Q: A tryptophan sits on a loop at this site, next to a stretch of helical surface. What protein is it part of, and what faces it?

A: The target is a bacterial RiboL-PSP-HEPN domain-containing protein, and facing it is a helical minibinder of 89 residues. All structures and binding effects here are computed, not measured.

Q: Take this as the target sequence: MKTLERRFEAAMRSPTPEEAVYFSKLATLEYCGWIEENFDMIVRRLVKPKLKTPDYKNMLETRIIGNNFGFDYKKNFRPMLTSAVGIKNMETIEIYLKSSGQFEIFVSELESIKQHRDNAAHTWIDGPTKTYPSPSVILSKFNTLFPIVKQIYAEVRRL

And this as the starting binder: DDIKEYMYTEAATIYFALHLVDPELADEFAEDFRSFRAEHGDDPSPRAMRKFFKEKLPEVRERLSDSNSPLVPFVLRQIERFLRFLRAQ

The predicted pose of the binder on its target:
């Protein structure tokens, strides 16, 4: 996120309204990529140091992480994390998120960003662009989600 | 589904970044993809999409090498990342 903002500021000091929208869509897509990377990193950091054989390290990277495309909680993140930590540990994590009040916020933010990602990913070929959130709105969404991702990682580490 | 959404996302990333560097090339890329989709009933298979991007992205990369924009390295990295994914399939 920081690198993209810096490049935008350097290259686009006086963007046209159209260029500003394109940059906002790019920022949204990069933010979604960051979410997926962090989900992968949570799984990787928890499991890979505990694995002893190259075959199982490869299985983690190819079958568990590499086969998972997206950041939907039920479809993508929960199954991936469950594959890595086991269903009992996953239940413990989910109970914690629900009891702390973070679960609904987490799932809601993922769904909201997914809607914006879908808009950006499909509008480049479908004609006129509808109104799109500014880069500052995207940054605000990042600031809401980031603490929750950090807390999930902290809770998973205690297992 | 998820694989197609990933390819749409990567293509869109390249398009928006490319449009900030070379709008004419970006529009050509978008028009080529639009035509490809039309040939496939606007619902191309993941295999057809992989083939399209494996052929098109090297062409975009070659034409982009003449630009001096500070965003060119970012666009090239996105192209290489997508091509690496496509080759692994």
């Amino acid at each position: 996120m920081k690198t993209l903002e810096r490049r935008f500021e350097a290259a686009m000091r006086s963007p046209t309204p159209e260029e500003a929208v394109y940059f906002s869509k790019l920022a949204t897509l990069e933010y979604c990529g960051w979410i997926e990377e962090n989900f992968d990193m949570i799984v990787r950091r928890l499991v890979k140091p505990k694995l002893k054989t190259p075959d199982y390290k490869n299985m983690l990277e190819t079958r568990i992480i590499g086969n998972n495309f997206g950041f939907d909680y039920k479809k993508n993140f929960r199954p991936m994390l469950t594959s890595a930590v086991g269903i009992k540990n996953m239940e413990t994590i989910e109970i914690y998120l629900k009891s702390s009040g973070q679960f609904e916020i987490f799932v809601s933010e993922l769904e909201s960003i997914k809607q914006h990602r879908d808009n950006a990913a499909h509008t480049w070929i479908d004609g006129p662009t509808k109104t799109y959130p500014s880069p500052s709105v995207i940054l605000s969404k990042f600031n809401t989600l980031f603490p929750i991702v950090k807390q999930i990682y902290a809770e998973v580490r205690r297992l | 589904d998820d694989i197609k959404e990933y390819m749409y996302t990567e293509a869109a990333t390249i398009y928006f970044a490319l449009h900030l560097v070379d709008p004419e090339l970006a529009d050509e890329f978008a028009e080529d993809f639009r035509s490809f989709r039309a040939e496939h009933g606007d619902d191309p298979s993941p295999r057809a999409m992989r083939k399209f991007f494996k052929e098109k992205l090297p062409e975009v990369r070659e034409r982009l090498s003449d630009s001096n924009s500070p965003l060119v390295p970012f666009v090239l990295r996105q192209i290489e990342r997508f091509l690496r994914f496509l080759r692994a399939q």

How do they meet?

A: The binder's helices 1 and 2 flank that tryptophan, target W124. Helix 1 also runs along target Y22, L26 and L29, while helix 4 reaches target R7 and E30. Each step is compared with the baseline, the best design so far.

Q: Would F to Y at position 29, in the binder's helix 2, likely compromise its hold on the target?

A: Unlikely; the hold is predicted to tighten, and Y29 joins the baseline. Both rings lie against target W124. The added hydroxyl finds no target partner, and binder L20 loses touch with target E19, so the contacts do not explain the gain.

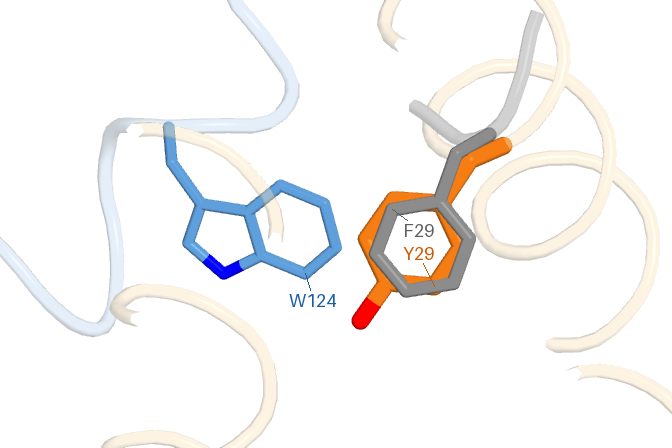
F to Y at binder position 29 beside target W124, with the old side chain gray, the new one orange and target residues blue. These views use one predicted model apiece and draw its polar contacts as dashes; only those that persist from model to model count as bonds in the text.

Q: Should T to G at position 13, with R to Y at position 34, bind worse than the baseline?

A: Yes, far worse by prediction, and both are dropped. In helix 1, T13 only grazes target L26 and L29; in helix 2, R34 hydrogen-bonds to the backbone of target I125. The variant has no reliable placement on the target. Glycine may loosen the helix, or tyrosine may forfeit that bond, but the two cannot be separated.

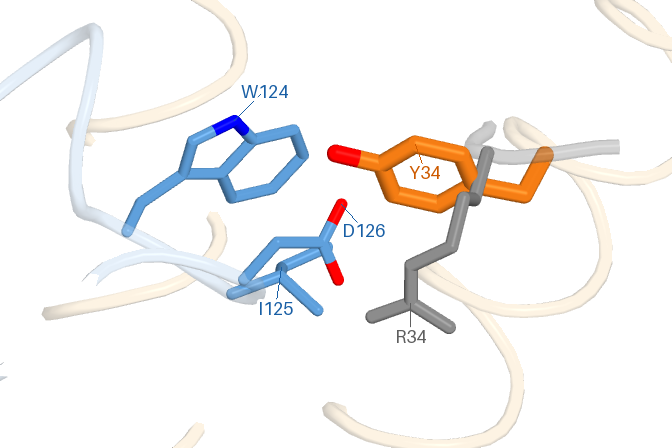
R to Y at binder position 34, with target W124, I125 and D126.

Q: Which binds more tightly, the baseline or a variant with Y to I at position 6 and T to N at position 13?

A: The baseline, by a wide predicted margin, so it stays. Y6 in helix 1 rests on target F69, but the variant's binding arrangement is too uncertain to read. Losing that ring pairing could matter, as could a polar amide near the target's leucines. Both poor variants alter T13, which is suggestive, though neither isolates it.

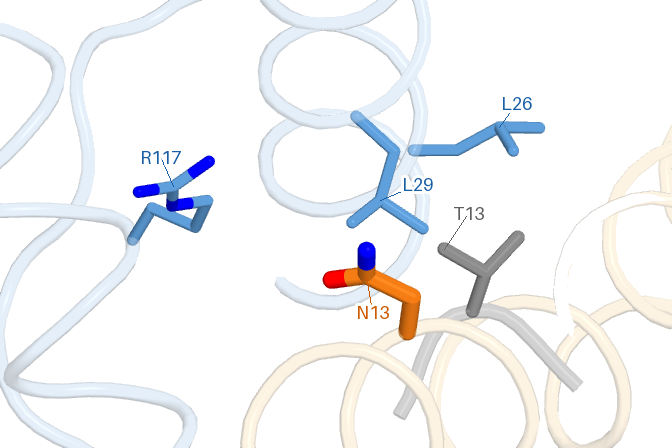
T to N at binder position 13, with target L26, L29 and R117.

Q: How do H to Y at position 19 and F to L at position 74 together alter the interaction?

A: They leave its predicted strength about the same, and neither is kept. Y19 in helix 1 lies on target Y22, as histidine does. In helix 4, F74 presses on target R7, L26 and E30, whereas the smaller leucine only brushes L4, R7 and L26. New helix 1 contacts, including binder L20 with target F8, may compensate.

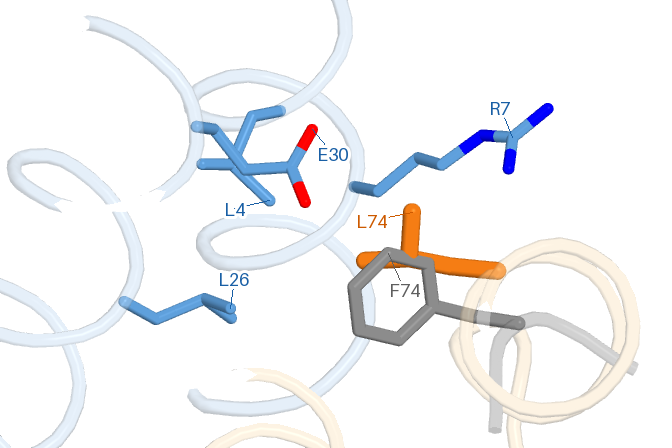
F to L at binder position 74, with target L4, R7, L26 and E30.

Q: Would F to M at position 16, in helix 1, weaken the hold?

A: Yes, it likely would, so F16 stays. Its ring nestles among target Y22, K25, L26, L29, A120 and W124, and with methionine the model settles on no dependable complex. A flexible chain, though hydrophobic, probably fills this pocket less well than a flat ring.

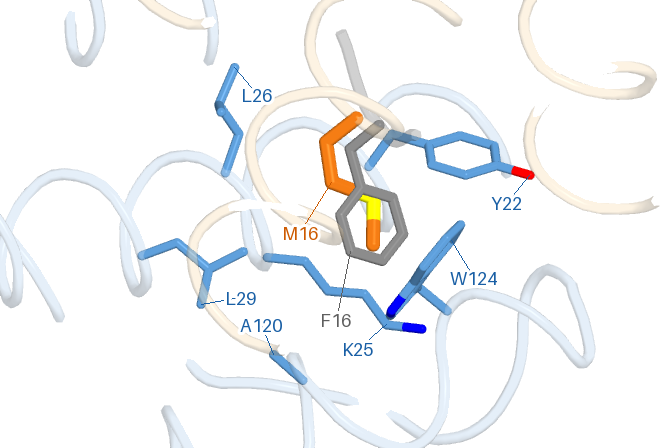
F to M at binder position 16, with target Y22, K25, L26, L29, A120 and W124.

Q: Should F to Y at position 16 bind worse than the baseline?

A: No, it is expected to bind better, and Y16 is carried forward. The ring keeps most of its neighbors and adds a hydrogen bond to the backbone of target A120, while binder Y15 gains contact with target Y22. The hydroxyl plausibly anchors a ring that already fits.

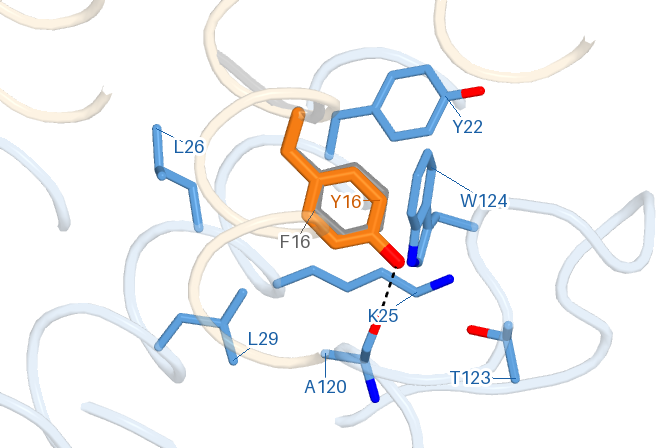
F to Y at binder position 16, with target Y22, K25, L26, L29, A120, T123 and W124.

Q: Between the baseline and E to P at position 5, which binds more tightly?

A: The baseline is predicted to, and it stands. E5, early in helix 1, hydrogen-bonds to target H122, despite the like charge of target D118 nearby. Proline makes no lasting contact, and binder I3 leaves target F69. Lacking a backbone NH, proline may also distort the helix.

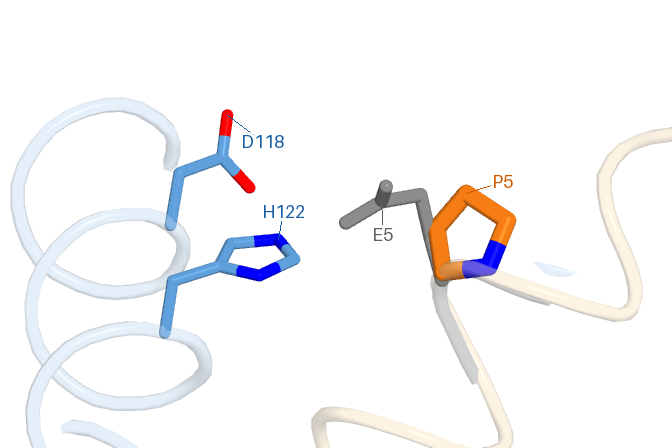
E to P at binder position 5, with target D118 and H122.

Q: What do E to N at position 5 and F to Y at position 33 do to the interaction?

A: Its computed strength is essentially unaltered, and the baseline is retained. N5 gives up both the bond to target H122 and the repulsion from D118. Y33 in helix 2 covers target W124 and I125, as phenylalanine does. Unless Y33 masks a loss, this suggests that proline's cost goes beyond the missing bond.

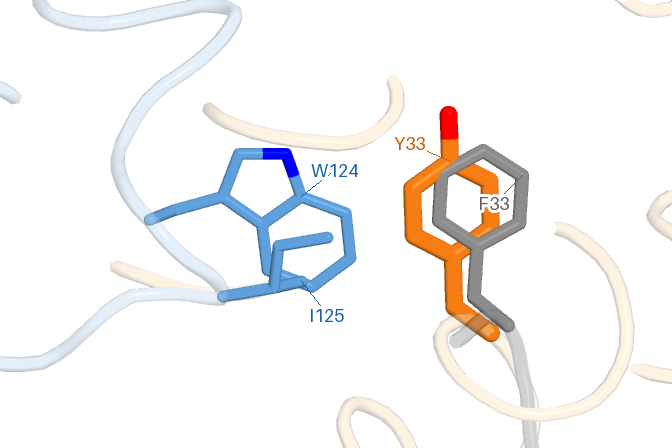
F to Y at binder position 33, with target W124 and I125.

Q: Would Y to D at position 16 compromise the hold?

A: Yes, severely in the prediction, so Y16 remains. No trustworthy complex emerges to replace the ring's packing and its bond to target A120. Aspartate is short and charged, and would probably leave the pocket unfilled while being costly to bury.

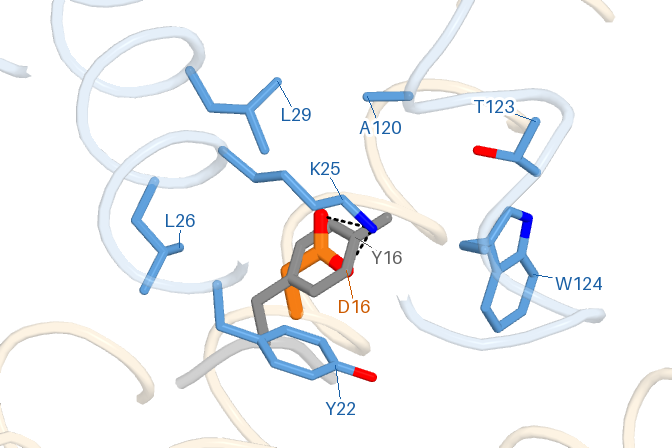
Y to D at binder position 16, with target Y22, K25, L26, L29, A120, T123 and W124.

Q: Should L to F at position 20, in helix 1, bind worse than the baseline?

A: No, it should bind far better by prediction, and F20 enters the baseline. Leucine rests only on target F23, while phenylalanine reaches F8, A11, M12, E19, Y22 and F23. Binder L71 and F74 also gain contacts around target L4, R7 and F8. The larger ring appears to fill a mostly hydrophobic hollow between target helices.

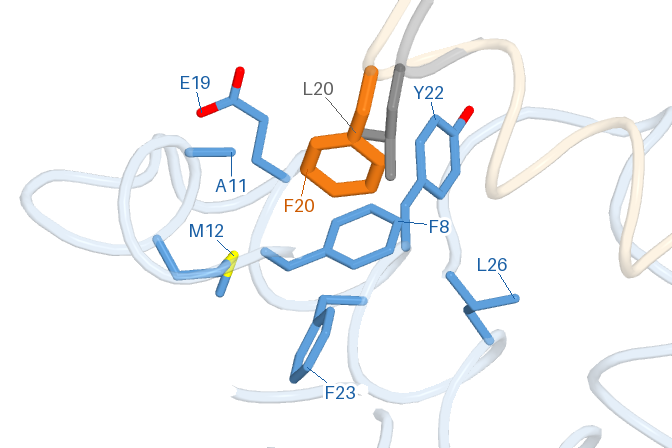
L to F at binder position 20, with target F8, A11, M12, E19, Y22, F23 and L26.

Q: Which holds more tightly, Y to I at position 16 or the baseline?

A: The baseline, by a large computed margin, and it is kept. Isoleucine yields no credible docking arrangement. It branches close to the backbone and has neither tyrosine's reach nor its hydroxyl for target A120. Together with methionine and aspartate, it suggests that this pocket needs an aromatic shape.

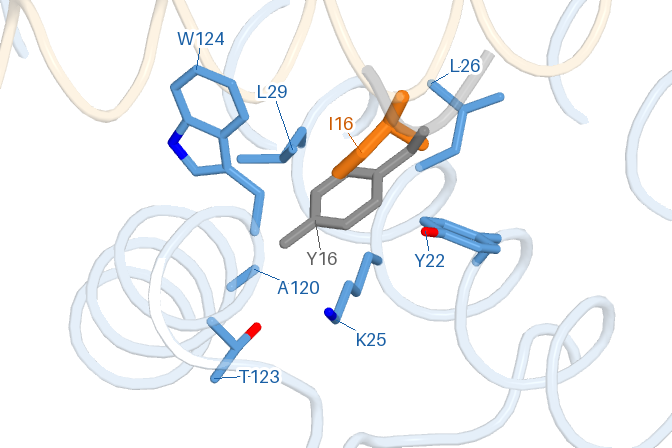
Y to I at binder position 16, with target Y22, K25, L26, L29, A120, T123 and W124.

Q: How does A to M at position 17, in helix 1, change the interaction?

A: The predicted interaction is diminished, so A17 stays. Alanine touches target L26, and methionine extends to L4 and F8 too. However, binder F20 loses target A11, L71 loses R7, and F74 loses F8. Despite new contacts elsewhere, the longer chain seems to crowd its neighbors.

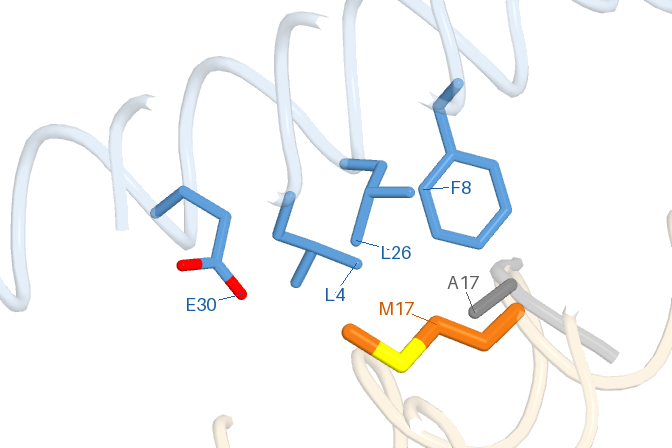
A to M at binder position 17, with target L4, F8, L26 and E30.

Q: Would Y to S at position 8, in helix 1, loosen the hold?

A: Probably so, and serine is not adopted. Y8 leans on target H122, whereas serine just skims A121, H122 and W124. Binder R37 also slips off target I125. Serine is perhaps too short to replace the ring's packing with any firm interaction.

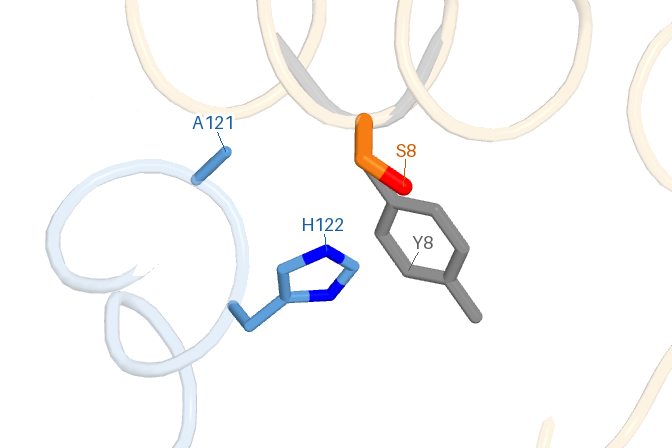
Y to S at binder position 8, with target A121 and H122.

Q: Should L to M at position 71, in helix 4, bind worse than the baseline?

A: Yes, the prediction is worse, so L71 is retained. Leucine sits against target R7 and F8, but methionine makes only glancing contact with R7 and L26. Binder F20 also loses target F8, A11 and M12, hinting that leucine helps seat that ring.

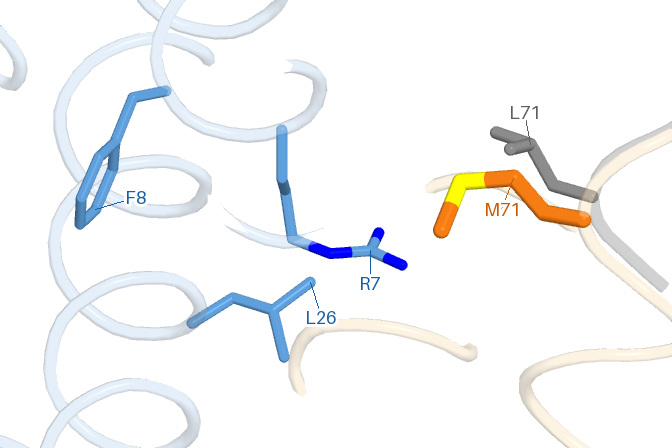
L to M at binder position 71, with target R7, F8 and L26.

Q: Compare F to Y at position 74 with the baseline: which binds more tightly?

A: Neither; they look equivalent in the model, and F74 stays. Tyrosine keeps target L4, R7 and F8, and trades packing on L26 for a hydrogen bond to E30. That exchange may simply break even.

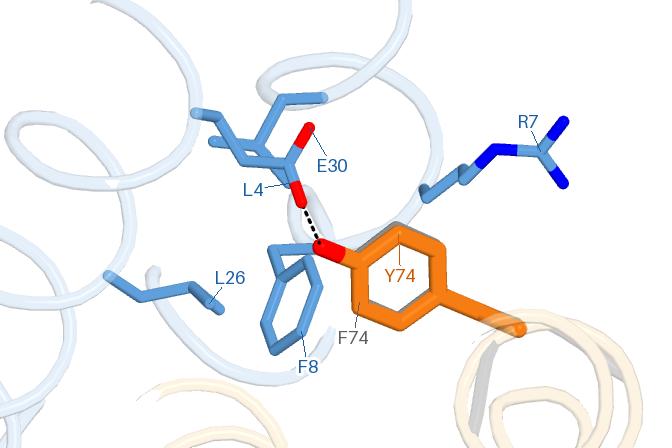
F to Y at binder position 74, with target L4, R7, F8, L26 and E30.

Q: What does A to E at position 17 do to the interaction?

A: It is predicted to weaken it, so the baseline stands. Glutamate still touches target L26 and forms a salt bridge with R7, but it approaches the like-charged E30. Binder F74 also comes off target L4, F8 and L26. As with methionine, a longer side chain appears to disturb neighboring packing.

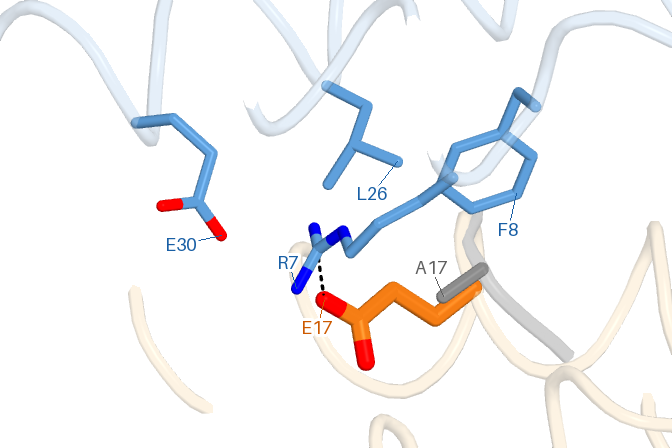
A to E at binder position 17, with target R7, F8, L26 and E30.

Q: Would Y to N at position 8, with H to Y at position 19, compromise the hold?

A: Unlikely; the computed hold tightens, and both join the baseline. N8 exchanges packing on target H122 for hydrogen bonds to W124 and the backbone of A121, which serine does not make. Y19 stays on target Y22, like histidine. The new bonds are an attractive explanation, but neither replacement appears alone, so the credit belongs to the pair.

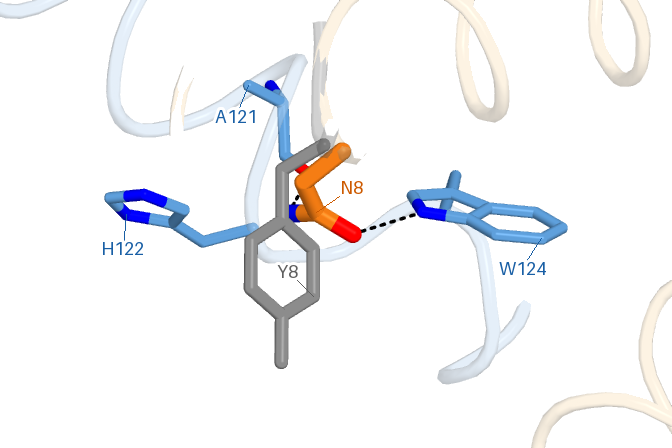
Y to N at binder position 8, with target A121, H122 and W124.

Q: Should Y to R at position 15, with R to K at position 34, bind worse than the baseline?

A: Yes, it is expected to, and both are set aside. In helix 1, R15 preserves tyrosine's contacts with target Y22 and W124 and adds a bond to the W124 backbone. K34 still touches target I125 but loses arginine's backbone bond, and binder A12 leaves target A121. Those losses may outweigh the gain, though either replacement could be responsible.

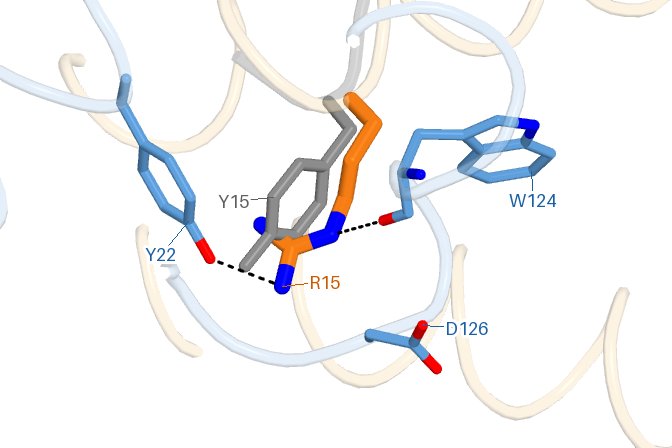
Y to R at binder position 15, with target Y22, W124 and D126.

Q: Which design comes out best overall?

A: The one carrying N8, Y16, Y19, F20 and Y29. It is predicted to bind far better than the start, with a confidently modelled interface.

Its sequence is: DDIKEYMNTEAATIYYALYFVDPELADEYAEDFRSFRAEHGDDPSPRAMRKFFKEKLPEVRERLSDSNSPLVPFVLRQIERFLRFLRAQ

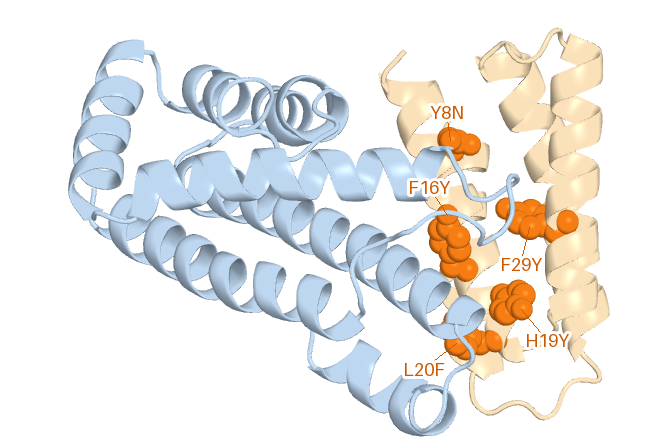
The final complex, with the target pale blue, the binder pale orange and side chains that differ from the start as orange spheres.

Q: What does this target want from a binder?

A: The predictions favor aromatic anchors on helix 1: tyrosine at 16, filling the pocket beside target W124 and bonding to the A120 backbone, and phenylalanine at 20, in the hollow by target F8 and F23. Next to them, they prefer a small alanine at 17 and leucine at 71, while either phenylalanine or tyrosine serves at 74.

Around target W124 and I125, they favor tyrosine at 29, with a ring retained at 33. Asparagine at 8 with tyrosine at 19 is supported only as a pair, and the case for keeping Y6, T13, Y15 and R34 also rests on paired replacements.

They disfavor non-aromatic residues at 16, long side chains at 17, proline at 5, serine at 8 and methionine at 71. An added contact or salt bridge seems to be a poor bargain here when it unseats the neighboring rings.